Researcher: Which surface does the nanobody cover on this bacterial anti-anti-sigma factor?

Target: MPILTDLSDSGSALTIKIIGKFNFPMASDFRRAYTSSDQVAEYFLDLQNTEYLDSSALGMIIALWEYVERDKTRITIINANEEVTKILKSANFDQLLNMSNA

Starting nanobody: QVQLQESGGGLVQPGGSLRLSCAASGRSISRALLSWFRQAPGKEREFVAVALPGGGGTFYADSVQGRFTVSRDDAKNTVYLQMNSLKPEDTAVYYCAIMDDVTPNHIEVYWGQGTQVTVSA

The two are predicted to dock like this:
């Protein structure tokens, strides 16, 4: 189940793309996606190709938030569908990170 | 039907301690993500603490790190927040939240009604 990373040309942003099922089997690969390189100013979590997610995915997002020293301005979820966006907002994850409409 | 009942709030002196409880009914919390938020007068609701299921660990906001401890008792279907070294800025209504999978790609989020914590001399 692939996780793809894309470092911006300036090196200031890392995009982590989740392809398929965002659930517990992905946890090691997800952590490695953001820990295997130098820290960057901004992290984008791209859910455009995410088939579904579960509560373990919420935990993985919290781990990334802890990694960026609990700085909301450094994490943005992009391309989340309406259902995922509603779940995240109802759980107040918009207090932990930024979100943009899909 | 999931119902959440917070308790344990009250008035306490600075430096004191309180233990909040959130008892769930209607569904087991054993696989759920359990969290605490708080809302002070005139402020937005803010994250306090979270306990992941399955031994996945606990995480805290900077403002409470080292002073608050979240824990879960899956047998009693209850999540706790132990609050030590309380400060006036901890004054808020505290809410528990449960985030539970219903089916793949369908997460239900349940909120309690809140319990007041007031820290004043």
């Amino acid at each position: 189940m692939p996780i793809l990373t894309d470092l911006s040309d300036s090196g200031s942003a890392l995009t982590i793309k989740i392809i398929g099922k965002f659930n517990f089997p992905m946890a090691s690969d997800f952590r490695r996606a953001y820990t295997s390189s130098d820290q960057v100013a901004e992290y984008f979590l791209d859910l455009q190709n995410t088939e579904y997610l579960d509560s373990s995915a919420l935990g993985m997002i919290i781990a990334l938030w802890e990694y960026v020293e609990r700085d909301k301005t450094r994490i943005t979820i992009i391309n989340a569908n309406e259902e995922v966006t509603k779940i995240l907002k109802s759980a107040n994850f918009d207090q932990l990170l930024n979100m943009s409409n899909a | 039907q999931v119902q959440l009942q917070e308790s344990g709030g009250g008035l306490v002196q600075p430096g004191g301690s309180l233990r909040l409880s959130c008892a769930a009914s209607g569904r087991s919390i054993s696989r759920a993500l359990l969290s605490w938020f708080r809302q002070a007068p005139g402020k937005e609701r803010e994250f306090v603490a979270v306990a992941l299921p399955g031994g996945g660990g606990t995480f805290y906001a900077d403002s409470v790190q080292g002073r608050f401890t979240v824990s879960r008792d899956d047998a009693k279907n209850t999540v706790y927040l132990q609050m030590n070294s309380l400060k006036p800025e901890d004054t808020a209504v505290y809410y528990c939240a449960i985030m539970d999978d219903v089916t793949p790609n369908h997460i239900e989020v349940y909120w309690g009604q809140g319990t007041q914590v007031t820290v004043s001399a």

Modeller: A largely helical face, with hydrophobic target residues L58, I62, I87 and A91, bordered by Y52, D54, S55 and R70. Numbering is sequential along each chain, with no antibody scheme. All structures and binding outcomes here are predictions, not measurements.

Researcher: What do the binder mutations T103→A + N105→G do in CDR3?

Modeller: Computed binding goes up, making this the working design. Position 103 has no lasting target contact either way, while 105 goes from resting against target Y52 to skimming Y52, L53 and I87. Glycine may ease the loop's turn, but neither mutation is isolated.

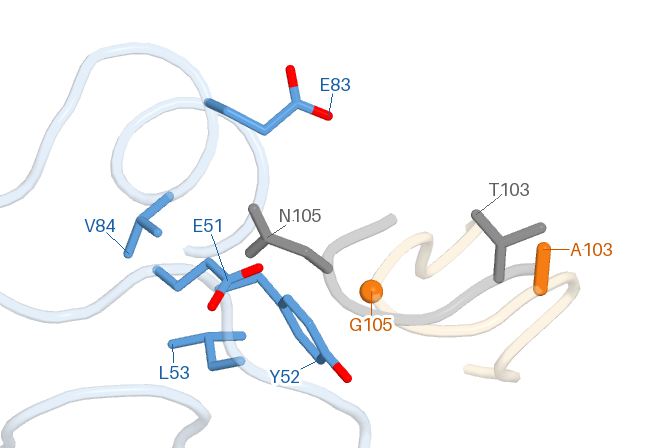
T103→A + N105→G near target Y52 and L53, with old side chains gray, new ones orange and target residues blue. In every panel, a dashed line is a polar contact in that particular model; only those that persist from model to model count as bonds in the text.

Researcher: And F59→N + P104→L?

Modeller: A large predicted loss. F59 in CDR2 lies against target I62 and E66, and P104 in CDR3 grazes Y52; the variant cannot be placed reliably. Losing aromatic cover over I62, or proline's rigidity, could be responsible.

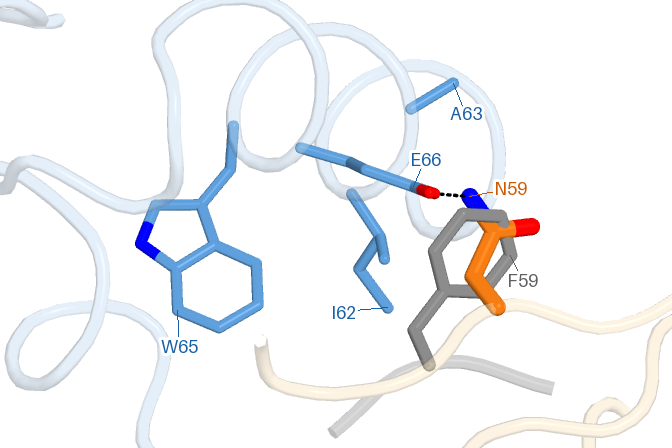
F59→N beside target I62, W65 and E66.

Researcher: What about L33→W + P104→T?

Modeller: Computed binding falls sharply, leaving no trustworthy pose. L33 in CDR1 meets target L58, where tryptophan may be too bulky, though the proline changes too.

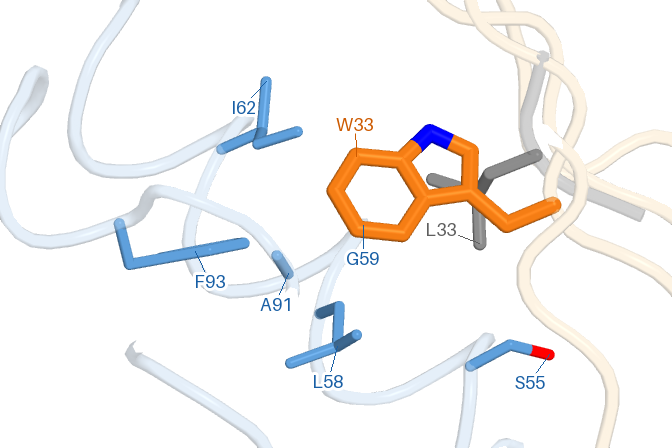
L33→W beside target S55, L58 and I62.

Researcher: How does D101→N fare in CDR3?

Modeller: The predicted effect is negative. Asparagine keeps aspartate's hydrogen bonds to target S55 and its backbone, and removes a like-charge pairing with target D54. Binder F47 even gains a backbone hydrogen bond to target Q95. Some packing with S55 goes, but the contacts don't clearly explain the loss.

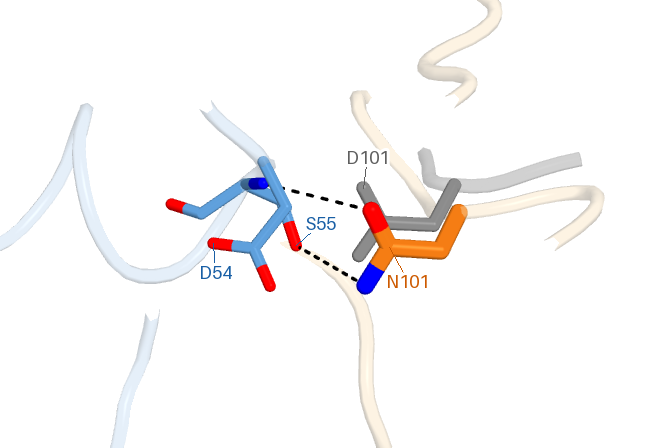
D101→N beside target D54 and S55.

Researcher: And F59→Y + D101→Q?

Modeller: The pair is predicted to destabilize the complex severely, and its placement is uncertain. Longer glutamine may misalign the bonds to target S55, or tyrosine's hydroxyl may fit poorly near I62 and E66.

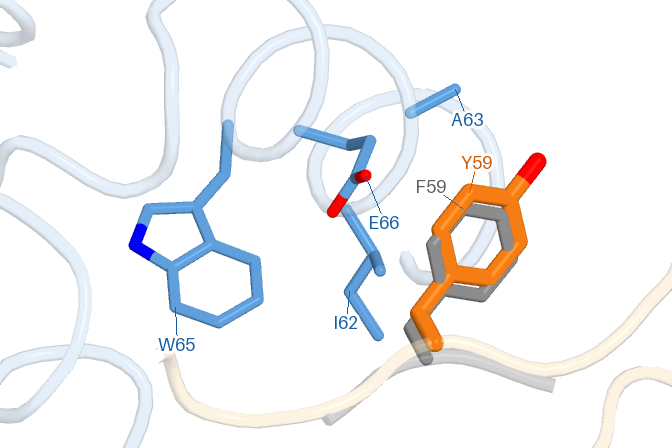
F59→Y beside target I62 and E66.

Researcher: What follows from V50→L + M99→S?

Modeller: A predicted loss, without a dependable pose. V50 in CDR2 touches target I62, and M99 in CDR3 touches L58 and A91. Small, polar serine probably covers that nonpolar patch poorly, although leucine could also crowd I62.

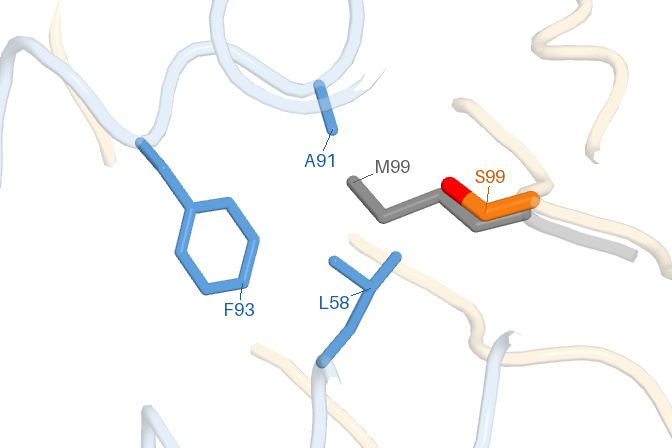
M99→S beside target L58 and A91.

Researcher: What does G105→S do?

Modeller: Computed binding goes down. Serine settles against target Y52, replacing glycine's faint contacts with Y52, L53 and I87. This suggests that backbone freedom matters more here than touching the tyrosine.

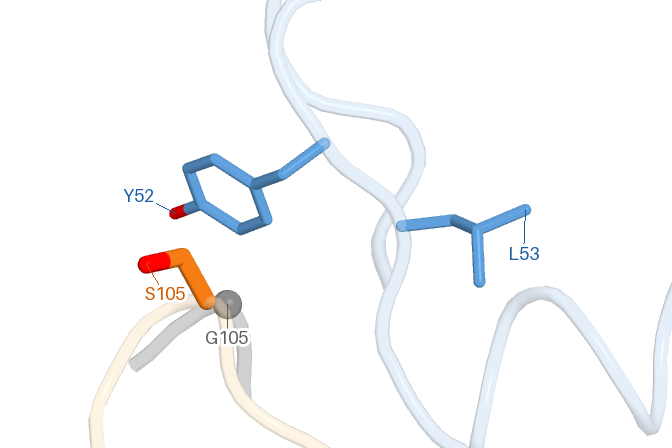
G105→S beside target Y52 and L53.

Researcher: And L52→F + F59→R in CDR2?

Modeller: They are expected to reduce affinity, and the binding arrangement becomes unclear. L52 sits over target G59, where a ring may not fit. Arginine might pair with target E66, but gives up aromatic contact with I62.

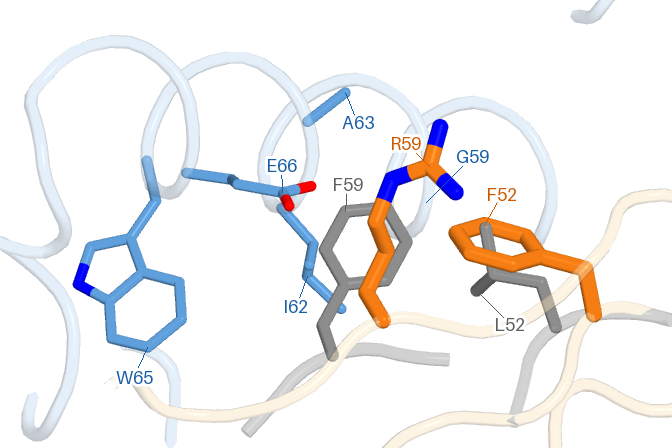
L52→F + F59→R near target G59, I62 and E66.

Researcher: How about V109→E in CDR3?

Modeller: The predicted effect is strongly negative. Valine nestles against target S90 and A91, whereas the glutamate variant has no credible pose. Burying a charge there without a partner is probably costly.

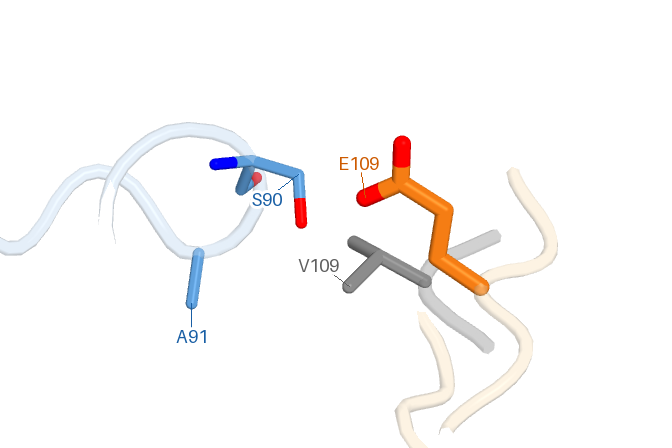
V109→E beside target S90 and A91.

Researcher: What happens with L52→M + G105→W?

Modeller: Computed binding drops. Methionine keeps the contact with target G59. Tryptophan spreads over target T50, E51, Y52, L53 and V84, and hydrogen-bonds to the E51 backbone. Even that broader footprint brings the pair no benefit, perhaps because glycine's flexibility is lost.

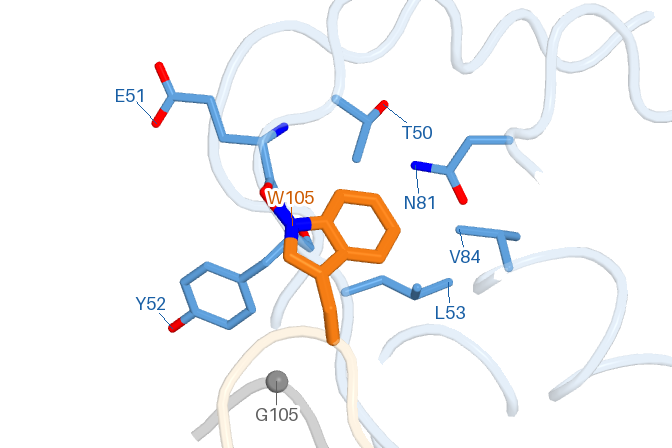
G105→W beside target E51, Y52, L53 and V84.

Researcher: And L52→I + V109→I?

Modeller: Predicted binding is essentially unchanged, so the working design stays. The isoleucines preserve contacts with target G59, S90 and A91, suggesting that similar aliphatic side chains are tolerated. Binder F47 gains a backbone hydrogen bond to target Q95, while binder M99 loses target L58.

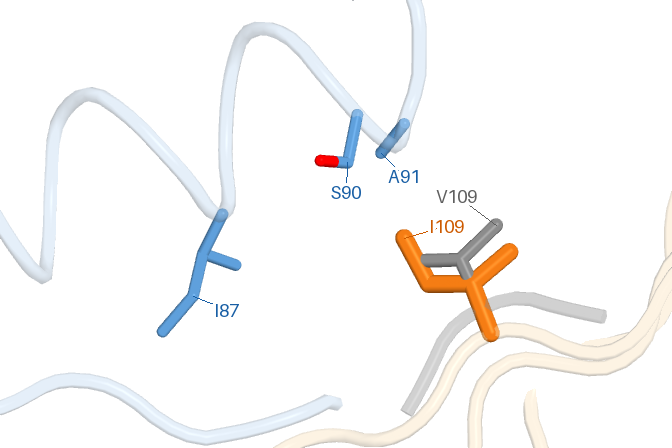
V109→I beside target I87, S90 and A91.

Researcher: What about D101→K + G105→I?

Modeller: A steep predicted loss, with no reliable placement. Lysine might complement target D54, but is unlikely to reproduce aspartate's bonds to S55. Branched isoleucine may also restrict the loop near target Y52.

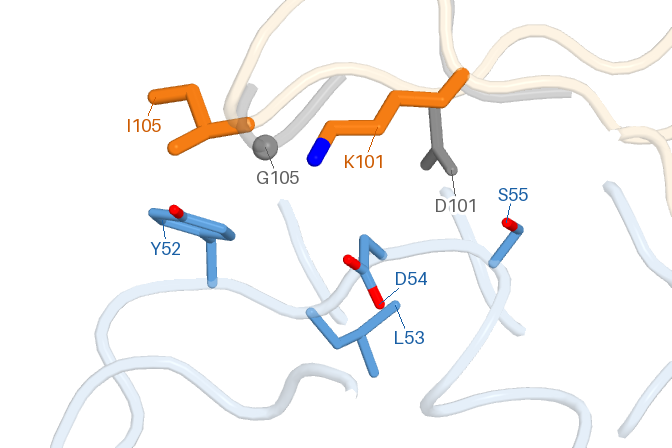
D101→K + G105→I overlaid on the earlier pose, near target Y52, D54 and S55.

Researcher: How does P104→F fare?

Modeller: It is predicted to destabilize the complex. Phenylalanine leans on target Y52, which proline only brushes. Proline's value may therefore lie in shaping the loop.

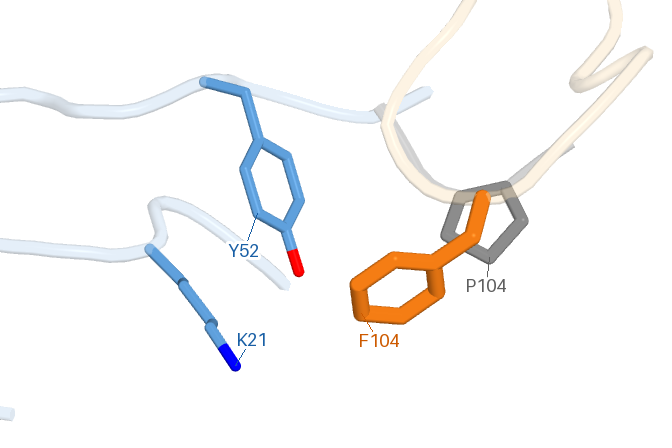
P104→F near target K21 and Y52.

Researcher: And D100→A + I107→V in CDR3?

Modeller: A predicted gain, and both enter the working design. Position 100 has no persistent target contact before or after. Valine keeps target D54 and I87 but releases L53 and L58. A smaller side chain may seat the loop better, or removing a charge may help; their contributions are inseparable here.

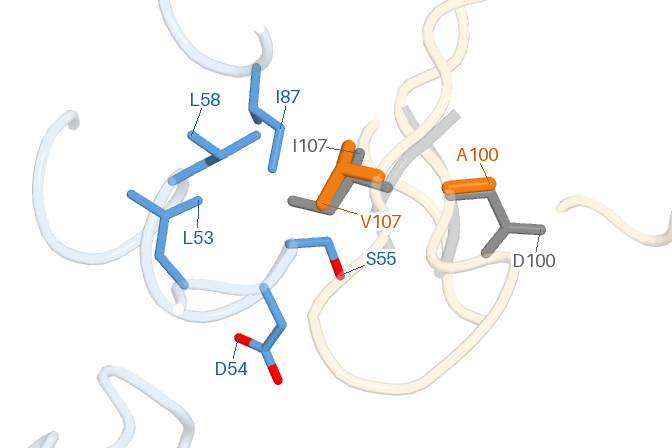
D100→A + I107→V near target D54, L58 and I87.

Researcher: What does M99→L do?

Modeller: It is expected to enhance affinity and is carried forward. Leucine retains target A91 but loses L58. Being hydrophobic and less flexible than methionine, it may cost less to fix in place.

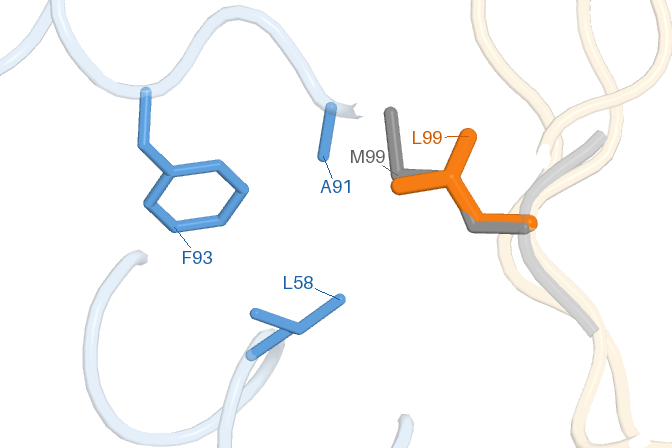
M99→L beside target L58 and A91.

Researcher: And L34→A in CDR1?

Modeller: Computed binding rises, so it joins the working design. Neither side chain makes sustained contact with the target, leaving the gain unexplained; an indirect effect on loop position is possible.

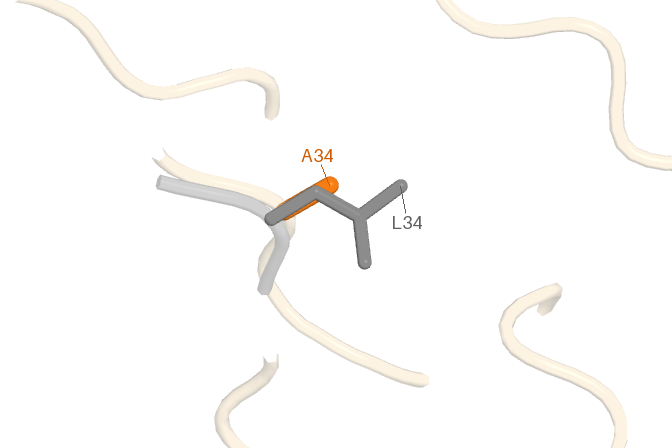
L34→A, with no target residue near enough to draw.

Researcher: What about L99→V + P104→S?

Modeller: The predicted loss is large. Leucine's firm contact with target A91 gives way to valine's glancing ones with S55, L58 and A91. Serine loses proline's light touch on target Y52, while binder W111 picks up target N92. Shorter reach and a looser loop could both contribute.

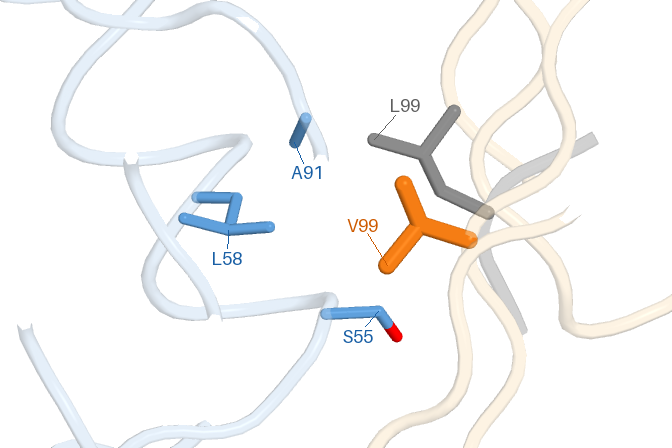
L99→V beside target S55, L58 and A91.

Researcher: And R31→N + G105→K?

Modeller: Computed binding goes down steeply. Position 31 in CDR1 only grazes target S55 either way, while lysine comes to rest on target Y52. That fits a preference for glycine at 105, though losing the arginine may matter too.

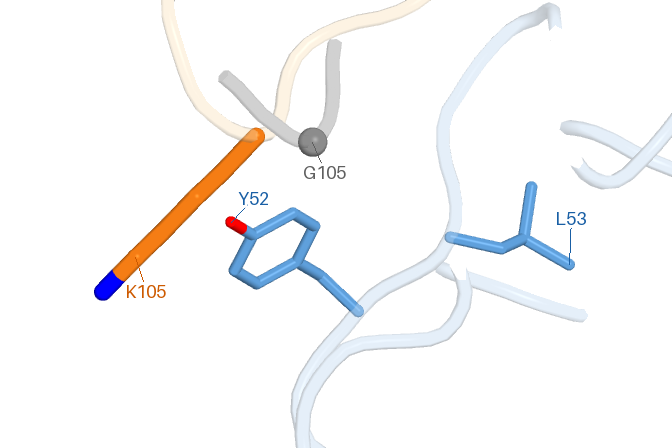
G105→K beside target Y52 and L53.

Researcher: How does L33→F fare?

Modeller: It is expected to reduce affinity greatly. Leucine now touches target S55 and L58; phenylalanine adds G59 and I62. However, binder V50, F59 and V109 lose target I62, A63 and A91, respectively. The ring probably wedges the surfaces apart.

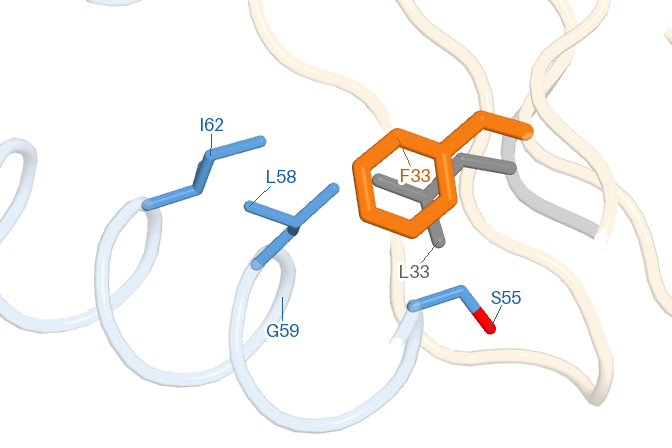
L33→F beside target S55, L58, G59 and I62.

Researcher: Which design comes out best overall?

Modeller: The one carrying L34→A + M99→L + D100→A + T103→A + N105→G + I107→V. Its predicted binding is far above the starting nanobody's, with a confidently modelled interface.

Final nanobody: QVQLQESGGGLVQPGGSLRLSCAASGRSISRALASWFRQAPGKEREFVAVALPGGGGTFYADSVQGRFTVSRDDAKNTVYLQMNSLKPEDTAVYYCAILADVAPGHVEVYWGQGTQVTVSA

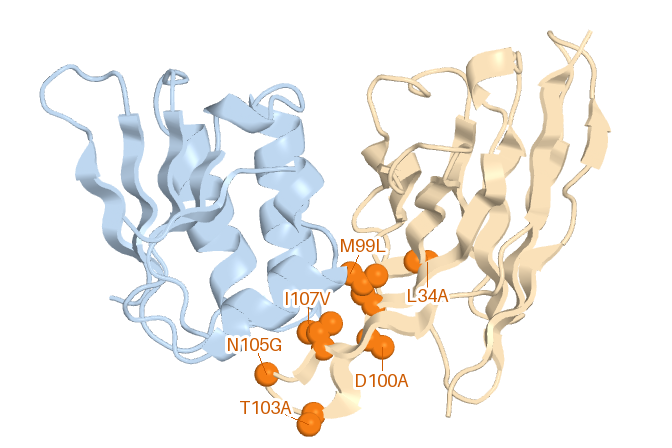
The whole final complex, with the target pale blue, the binder pale orange and changed side chains as orange spheres.

Researcher: What does this target want from a binder?

Modeller: The predictions favor moderately sized aliphatic side chains over its helices: binder L33 on target S55 and L58, V50 on I62, leucine or isoleucine at 52 on G59, L99 on A91, V107 on D54 and I87, and valine or isoleucine at 109 on S90 and A91. Binder F59 adds aromatic cover over target I62, A63 and E66.

For polar contacts, they favor binder D101 hydrogen-bonding to target S55, despite nearby D54. In the framework, never mutated here, F37 meets target N92, F47 meets W65, D62 forms a salt bridge with R70, and R45 and F47 make backbone hydrogen bonds to Q95.

They also favor binder P104 and G105, probably for loop shape, and alanine at 34, with alanines at 100 and 103 supported only in pairs of mutations. They argue against rings at 33, a negative charge at 109, short side chains at 99, and enlarging 104 or 105 merely to reach target Y52.